The target is an SRPBCC domain-containing protein from Scenedesmaceae, possibly a single domain of the full protein.

Target sequence: MISTVCKIDTELVIPASPAQVWSVFGDFANWGQWNDFMVLPITPSTVGKNCRVLFHLDGGCIKRSVHDPEIMVLDKDRELRWKDYRGAIFSQFFRGSHWYVLQPLPNGHTRFVHGAEMMGLAIPFLGATMRATLQGYKRFNQALADEVVFRCKRQAGKRAVA

Starting nanobody, numbered sequentially along the chain: QVQLVESGGGLVQAGGSLRLSCAASGRTFRLKAVGWFRQAQGKEREFVATIIFSDGSTYYTNSVKGRFTISRDDATNTVYLQMNSLKPEDTAIYYCAAANSDDTEDYTNPDEYRYWGQGTQVTVSS

Predicted starting complex, target first:
């Protein structure tokens, strides 16, 4: 049986608090300063409104893709979630949701959960694109962690000198 | 996002000269400064020189003033460190580093530099 559902699940522990992670992640206009996979030409603002996401893919036939998903969750320090639903006919071929969840850990660190679920009749034909998307998520996660760690070290160094 | 590659290191006799190069690639338009740091064996990484891109200001640690010159070639995204009158105590691994923060107060502090090269060895023999 051919699957019409593709799930992507990634996670990474970032040695910083959820607020510290969100200070980088939640600065949506500046994602391009630290990652090369994904930028937000129209930033998330309010649940129920759309943002614009531009993906740079390193593989498959699709090199760039642009989506205008609707914001479903925008909870500071906790979660960003959106869905891509483009009317009843197109969404039978492709629809999806995409989430970023900051889970506090007992040691004060953050488990950054970054996932997606894509569905529809086109999914069986998008294997290379889905694999490129998974790799892009992993690069995004690591770039976020690296930027957060740098900013935390920089702030600690400033306090020690002052 | 930014890659820094150092070159120009090597073995030189005391009194000699070397020119180090730091080639920057990737998303370089936000870089605010490029500096050189060095680390001798068994010692902490120490500041050598930096150039500020906004106004071309340069800063040097006291032990290299008058001997080392930092410069920038905007056309090639390359920063140079001209090292003259080299001494055995200049022996170290030299690292290129780049800062992209708008609010840097102390360019001698390595924690202000986001991106780092892998380093190039400079050895000055007596």
């Amino acid at each position: 049986m051919i699957s019409t559902v593709c799930k992507i699940d990634t996670e990474l522990v970032i040695p910083a608090s959820p607020a510290q992670v969100w200070s980088v992640f939640g600065d949506f206009a500046n994602w391009g300063q630290w990652n090369d996979f994904m930028v937000l030409p129209i930033t998330p603002s309010t649940v129920g409104k759309n943002c614009r996401v531009l993906f740079h893919l390193d593989g498959g036939c699709i090199k760039r893709s642009v989506h205008d998903p609707e914001i479903m969750v925008l909870d500071k320090d906790r979660e960003l979630r959106w869905k891509d639903y483009r009317g009843a006919i197109f969404s039978q071929f492709f629809r999806g949701s995409h989430w970023y969840v900051l889970q506090p850990l007992p040691n004060g660190h953050t488990r950054f959960v970054h996932g997606a679920e894509m569905m529809g009749l086109a999914i069986p034909f998008l294997g290379a694109t889905m694999r490129a998307t998974l790799q892009g998520y992993k690069r995004f996660n690591q770039a976020l962690a690296d930027e957060v760690v740098f900013r935390c070290k920089r702030q600690a160094g400033k306090r020690a000198v002052a | 996002q930014v890659q820094l590659v150092e070159s120009g290191g090597g073995l030189v006799q005391a009194g000699g000269s070397l020119r180090l190069s730091c080639a920057a690639s990737g998303r370089t338009f936000r870089l605010k400064a490029v500096g050189w740091f060095r680390q001798a064996q068994g010692k902490e990484r120490e500041f050598v020189a930096t150039i500020i891109f906004s106004d071309g200001s340069t800063y040097y640690t006291n032990s290299v003033k008058g001997r080392f010159t930092i410069s920038r070639d905007d056309a090639t995204n390359t920063v140079y460190l001209q090292m003259n009158s080299l001494k055995p105590e200049d022996t170290a691994i030299y690292y290129c580093a780049a800062a992209n923060s708008d609010d840097t107060e102390d360019y001698t502090n390595p924690d202000e530099y986001r991106y780092w090269g892998q380093g190039t060895q400079v050895t000055v023999s007596s």

All structures and binding outcomes described here are computed predictions, and none was measured.

## Trial 1: The end of CDR3

The CDR3 substitutions N109W, Y113M and R114K came out far behind the starting nanobody in the prediction. Originally, the binder's Arg114 formed a salt bridge with the target's Glu147 and lay against Phe150, while Tyr113 grazed that same ring and Asn109 had no steady partner. Lysine keeps the charge but lacks arginine's flat guanidinium group, which suits a site offering both an acid and an aromatic ring. That may have mattered, but the variant could not be placed reliably on the target.

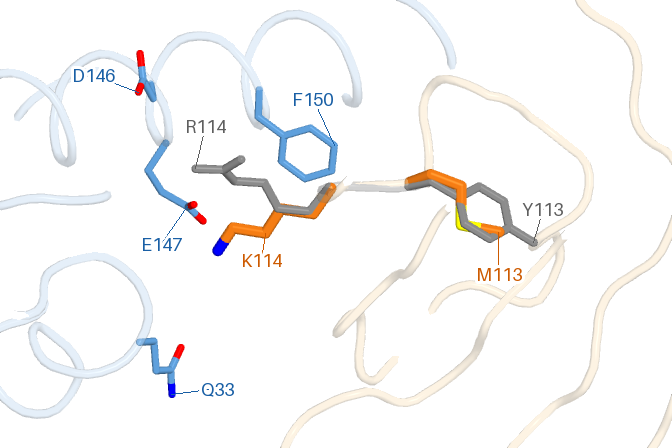
R114K and Y113M, laid onto the earlier pose near target Glu147 and Phe150, with old side chains in gray, new ones in orange and target residues in blue. In every panel, a dashed line is a polar contact in that particular model; the description keeps to bonds found in a majority of the models.

## Trial 2: Tyrosine and a shorter acid

S101Y and E105D, both in CDR3, were together expected to hurt binding. The binder's Ser101 had only brushed the target's Phe150 and Arg154, and Glu105 had no lasting contact. With the variant's pose uncertain, the contacts offered no explanation, and the starting design remained the running best.

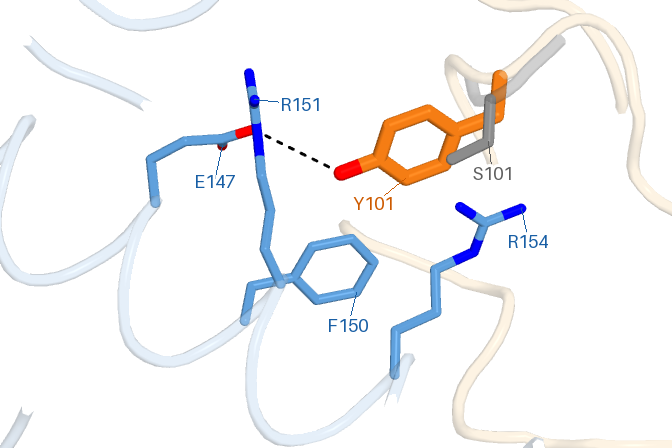
S101Y beside target Glu147, Phe150, Arg151 and Arg154.

## Trial 3: Three less polar side chains

With R30L in CDR1 and T104V and D111Y in CDR3, the nanobody was predicted to bind more tightly. The clearest new contact was at binder position 111, where aspartate had skimmed a target helix and tyrosine now rested on its Gly157. Glycine has no side chain, so it leaves a flat patch that a ring can cover.

Leu30 took over arginine's contact with target Gln33, and Val104, like threonine, only grazed Arg154. The binder's Asp103 lost its salt bridge to Lys158, and Glu112 stopped packing against Arg154. All three substitutions entered the running best, with none individually credited.

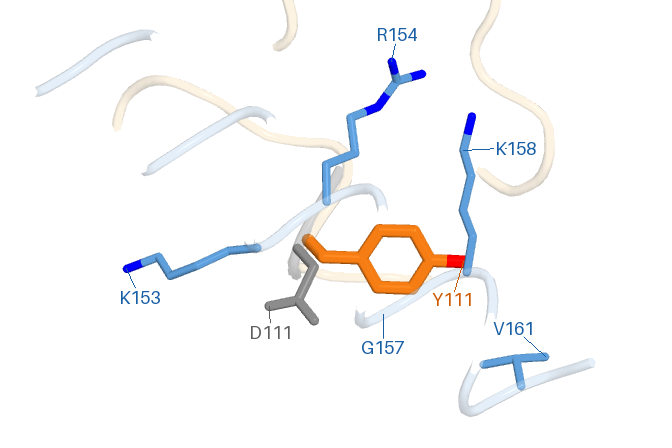
D111Y near target Arg154, Gly157 and Lys158.

## Trial 4: More aromatics in CDR3

The calculation strongly disfavored S101Y, E105Y and Y111W. These put large rings in place of the binder's Ser101, which lightly touched target Arg154, its uninvolved Glu105, and its Tyr111, which covered Gly157. So much added bulk might be hard for one loop to accommodate, but no dependable pose emerged to support that idea.

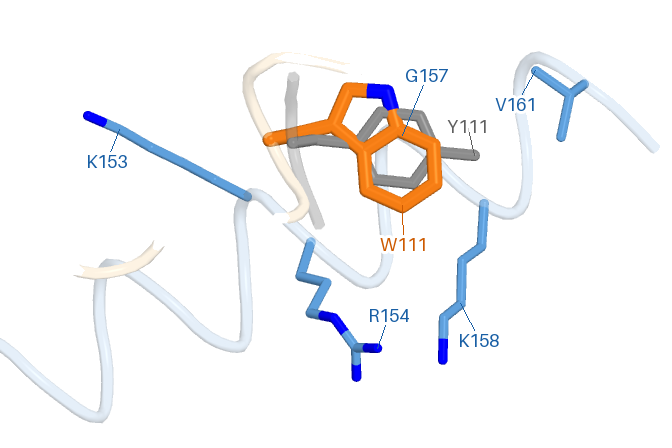
Y111W near target Arg154, Gly157, Lys158 and Val161.

## Trial 5: Isoleucine at 30, aspartate at 111

Combining L30I with the reversion Y111D was predicted to weaken binding greatly. The binder's Ile30 still leaned on target Gln33, but Asp111 traded the ring's seat on Gly157 for glancing contacts along the helix. Binder Arg27 also lost a hydrogen bond to the backbone of Asn35. The nearby lysines and arginine might seem to invite an acid at 111, yet aspartate formed no salt bridge with them.

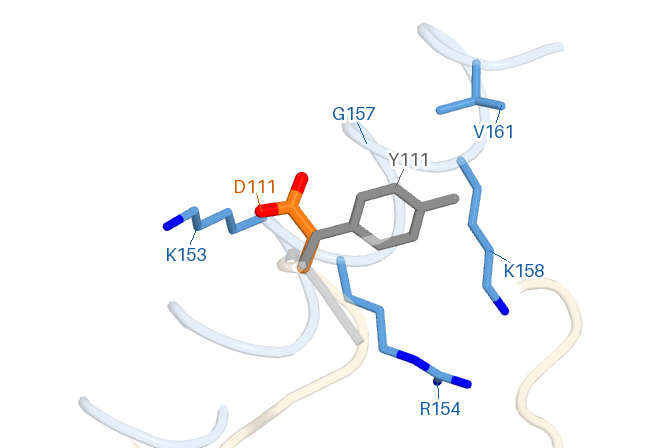
Y111D near target Lys153, Arg154 and Gly157.

## Trial 6: Moving the tyrosine

S101Y, V104I and Y111D came out behind the running best in the prediction. The binder's Tyr101 reached much further than serine, hydrogen-bonding to target Glu147 and Arg151 and nestling against Phe150 and Arg154. Ile104 stayed as marginal as valine, while Asp111 leaned on Lys153 and left Gly157 without its ring. One reading is that the loss at 111 outweighed the new contacts at 101.

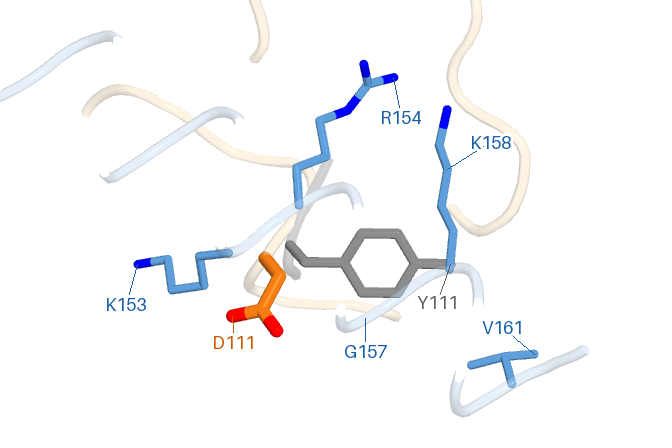
Y111D beside target Lys153, Arg154 and Gly157.

## Trial 7: Changes in CDR2 and CDR3

S57I in CDR2, with N100V and S101Y in CDR3, was predicted to stabilize the complex. The binder's Tyr101 replaced serine's faint touch on target Arg154 with a hydrogen bond to Glu147 and packing against Phe150 and Arg154. Tyrosine suits this mixed surface because its ring can meet aromatic and arginine side chains while its hydroxyl reaches the acid.

Position 57 had no steady contact before or after, and Val100 gave up asparagine's slight brush with target Gln33. Tyr101 was thus the likeliest contributor, though it was not isolated, and this time it had Tyr111 alongside it. All three substitutions were carried forward.

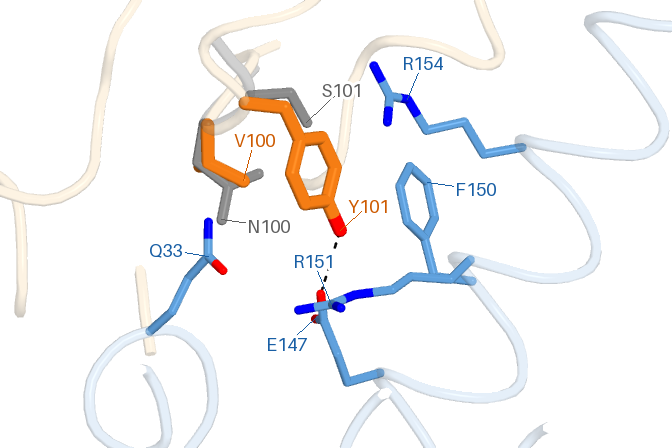
S101Y and N100V near target Gln33, Glu147, Phe150 and Arg154.

## Trial 8: The charges of CDR3

D103Q, E112R and R114H were expected to hurt considerably. In the running best, the binder's Asp103 and Glu112 formed salt bridges with target Arg154, and its Arg114 paired with Glu147 beside Phe150. The substitutions neutralized one acid, reversed the other's charge and replaced arginine with a shorter, mostly uncharged ring. Lost charge complementarity is a reasonable inference, although the variant's own pose was too uncertain to read.

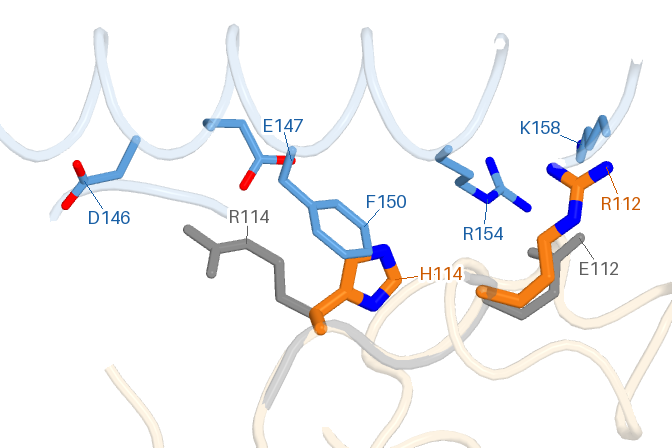
R114H and E112R, laid onto the earlier pose near target Glu147, Phe150 and Arg154.

## Trial 9: Two polar replacements

The prediction put L31T in CDR1 and Y101Q in CDR3 behind the running best. Neither residue at binder position 31 held a steady contact. Gln101 still lay along target Arg154 but lacked tyrosine's contacts with Glu147 and Phe150. The backbone of binder Asp103 gained a hydrogen bond to Arg154, apparently too little to make up the difference.

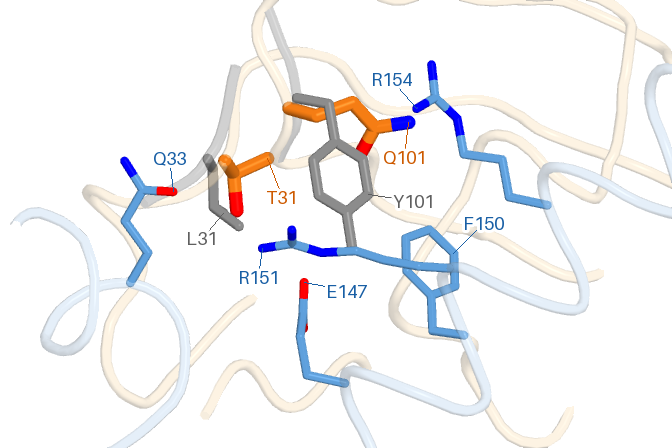
Y101Q and L31T with target Gln33, Glu147, Phe150 and Arg154.

## Trial 10: Positions 31 and 110

The calculation favored L31I in CDR1 together with P110E in CDR3. Neither binder position had a steady target contact before or after, so the contacts do not explain the gain. Replacing proline could have relaxed the loop, or glutamate's charge could have complemented the nearby basic helix, but both ideas are speculative. The pair joined the running best.

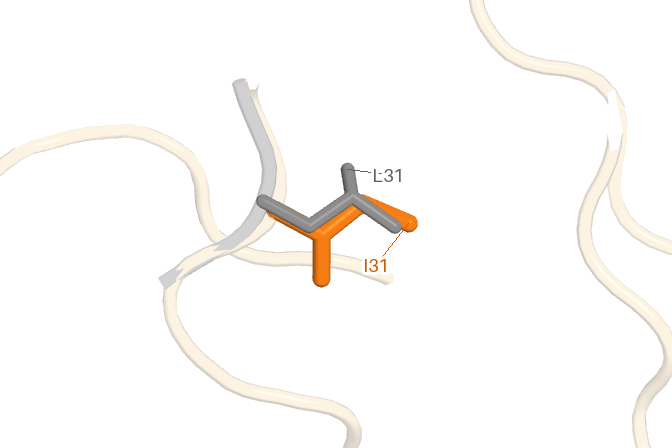
L31I, with no target residue close enough to be drawn.

## Trial 11: Reworking CDR1

R27L and L30W in CDR1, together with Y101T, were predicted to destabilize the complex severely. The binder's Arg27 had hydrogen-bonded to the backbone of target Gly32 and Asn35 and rested against Asp36. Leucine touched Asn35 and Asp36, but its side chain cannot donate hydrogen bonds. Thr101 retained only a trace of contact with Arg154, and binder Gln1 lost its bond to the Trp34 backbone.

There were gains too. Trp30 kept the contact with target Gln33, covered Gly32 and bonded to its backbone, while binder Asp103 and Tyr111 added contacts around Arg154. These apparently could not offset the losses.

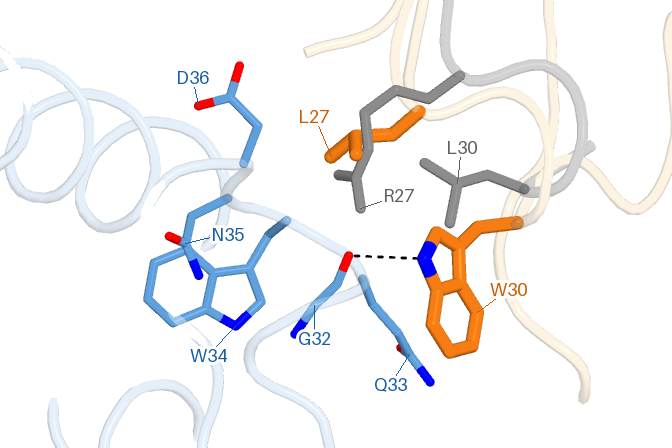
R27L and L30W beside target Gly32, Gln33, Asn35 and Asp36.

## Trial 12: A pair of tryptophans

With V104W and Y111W, the design was predicted to bind much more weakly. The binder's Trp111 spread beyond target Gly157 onto Arg154, Lys158 and Val161, while Trp104 lost even valine's light touch on Arg154. Across the interface, binder Gln1 gained contacts with Trp34 and Asn35, but Arg27 let go of Asn35 and Asp36, and Leu30 left Gln33. The extra bulk in CDR3 may have come at the expense of CDR1's fit.

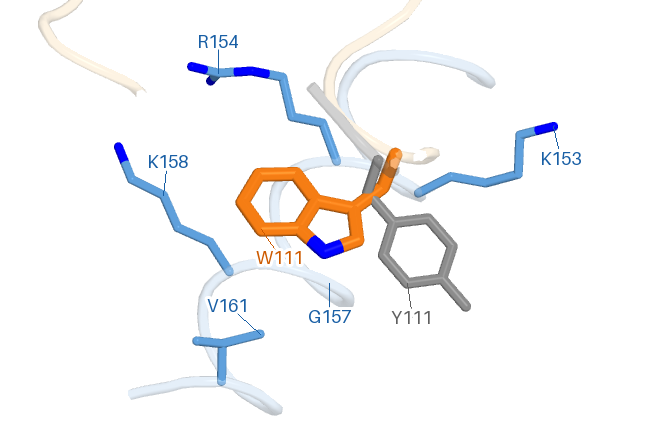
Y111W against target Arg154, Gly157, Lys158 and Val161.

## Trial 13: Neighboring rings

V100Y and Y101H fell far behind in the prediction. In the running best, the binder's Val100 by now made a backbone hydrogen bond to target Gln33. Tyr100 instead lay against Gln33 and Glu147 and hydrogen-bonded to the latter. His101 kept the packing with Phe150 and Arg154 but not the bond to Glu147, and binder Arg27 slipped off Asp36. Reaching Glu147 from the neighboring position did not appear to replace the original arrangement.

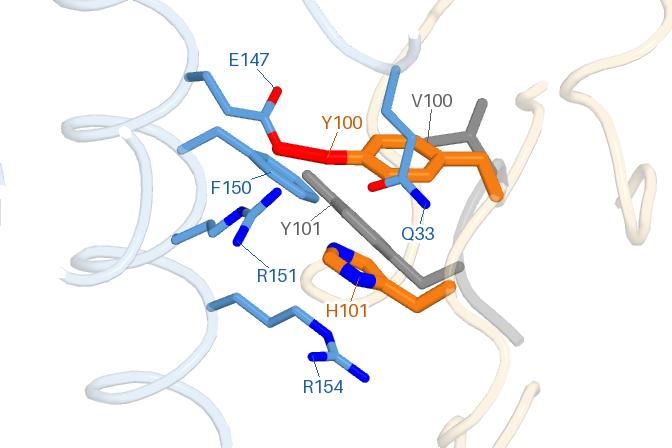
Y101H and V100Y near target Gln33, Glu147, Phe150 and Arg154.

## Trial 14: Fewer charges

A large loss of binding was predicted for R27I, V100A and D103N. The binder's Ile27 still touched target Asp36 but lacked arginine's bonds to the Gly32 and Asn35 backbone. Ala100 no longer held Gln33, and Asn103 reduced the salt bridge with Arg154 to a neutral hydrogen bond. Each substitution weakened a polar link, so any of them could have contributed.

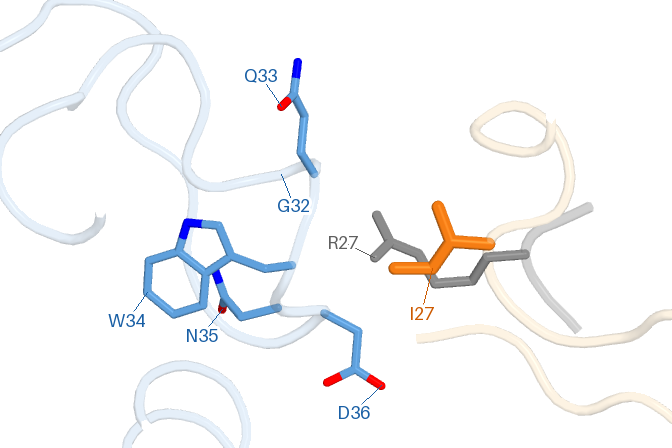
R27I beside target Gly32, Asn35 and Asp36.

## Trial 15: Polar residues in three places

R27H, Y101E and Y111Q were heavily disfavored by the calculation. They removed the binder arginine that held the target's Gly32 and Asn35 backbone, along with the tyrosines on Phe150 and Gly157. Disturbing these separate footholds at once probably cost too much, though the variant had no trustworthy pose to inspect.

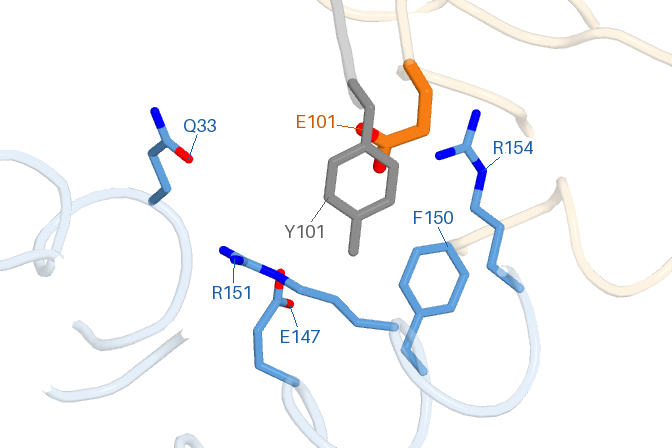
Y101E near target Glu147, Phe150, Arg151 and Arg154.

## Trial 16: An acid and a base

Y101E and Y113R were expected to hurt a great deal. The binder's Glu101 still lay against target Phe150 and Arg154, but it lost the hydrogen bond to Glu147, whose like charge may have repelled it. Arg113 only skimmed Phe150, as tyrosine had. The whole pose shifted: binder Tyr111 and Glu112 gained packing on Lys153 and Arg154, respectively, while Gln1 and Arg27 lost their bonds to the target backbone.

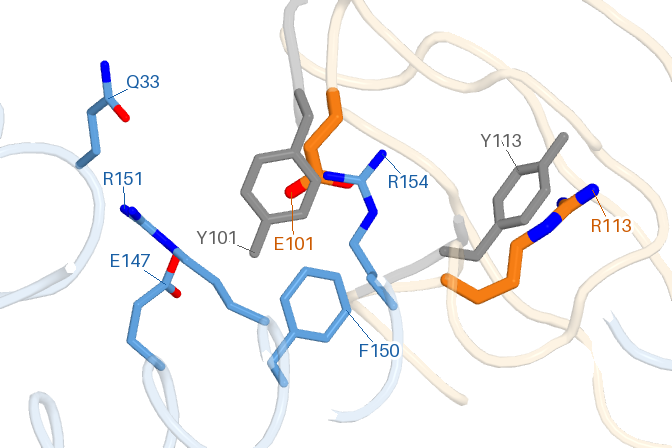
Y101E and Y113R near target Glu147, Phe150 and Arg154.

## Trial 17: Smaller side chains

Weaker binding was predicted for Y111N with Y113S. The binder's Ser113 brushed target Phe150 just as tyrosine had, but Asn111 swapped steady contact with Gly157 for fleeting touches along the helix. It resembled aspartate in this, again suggesting that a small polar side chain covers the glycine patch poorly.

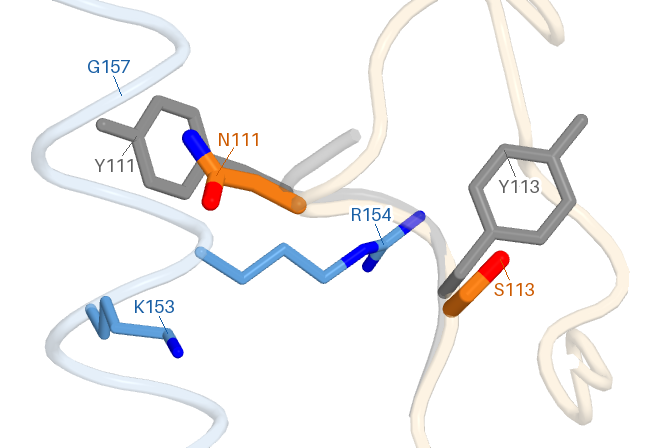
Y111N and Y113S with target Lys153, Arg154 and Gly157.

## Trial 18: Tyrosine and phenylalanine

V104Y and Y111F came out far behind in the prediction. The binder's Tyr104 merely grazed target Arg154, as valine had, while Phe111 extended from Gly157 onto Arg154, Lys158 and Val161. The contacts do not explain this loss. As in trial 12, a broader footprint at 111 came with a bulky residue at 104, so either position could have been responsible.

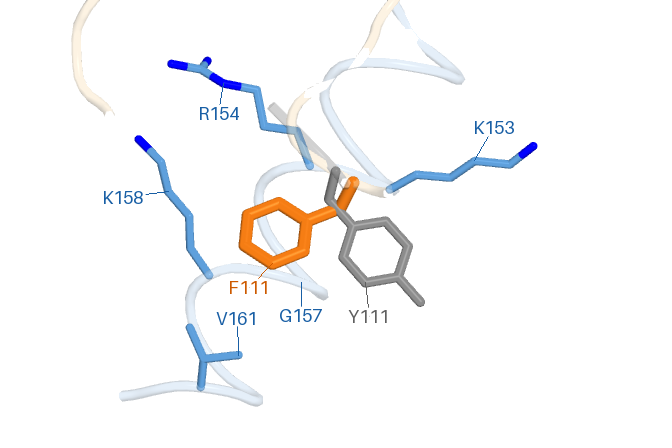
Y111F against target Arg154, Gly157, Lys158 and Val161.

## The overall best and what this target wants

The best design came from trial 10 and carried R30L, L31I, S57I, N100V, S101Y, T104V, P110E and D111Y. It was predicted to bind much more tightly than the starting nanobody, with a confidently modelled interface.

Final sequence: QVQLVESGGGLVQAGGSLRLSCAASGRTFLIKAVGWFRQAQGKEREFVATIIFSDGITYYTNSVKGRFTISRDDATNTVYLQMNSLKPEDTAIYYCAAAVYDDVEDYTNEYEYRYWGQGTQVTVSS

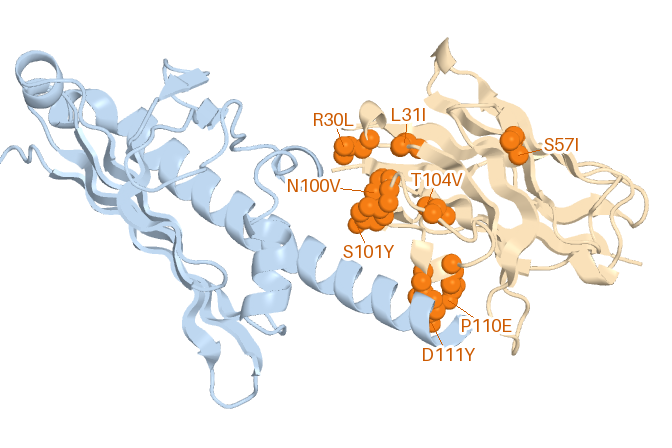
The final complex, with the target in pale blue, the binder in pale orange and side chains that differ from the start as orange spheres.

The predictions favor a binder that holds two patches at once. On the target's Gly32 to Asp36 stretch, they favor hydrogen bonds to the backbone, supplied by the binder's Arg27 and Gln1. Leu30 rests against target Gln33, which also bonds to the backbone of binder Val100.

On the helix from target Glu147 to Gly157, they favor tyrosines and matched charges. Binder Tyr101 combines a hydrogen bond to Glu147 with packing on Phe150 and Arg154, and Tyr111 covers Gly157. Acids at binder positions 103 and 112 pair with Arg154, and arginine at 114 meets Glu147 and Phe150.

Because substitutions always came in groups, these preferences are inferences. The calculations argue against replacing Arg27 or either of those tyrosines, even with another ring, against disturbing the salt bridges, and against bulky aromatics at 104. Extra contacts in one place were not enough: the favored design kept both patches engaged.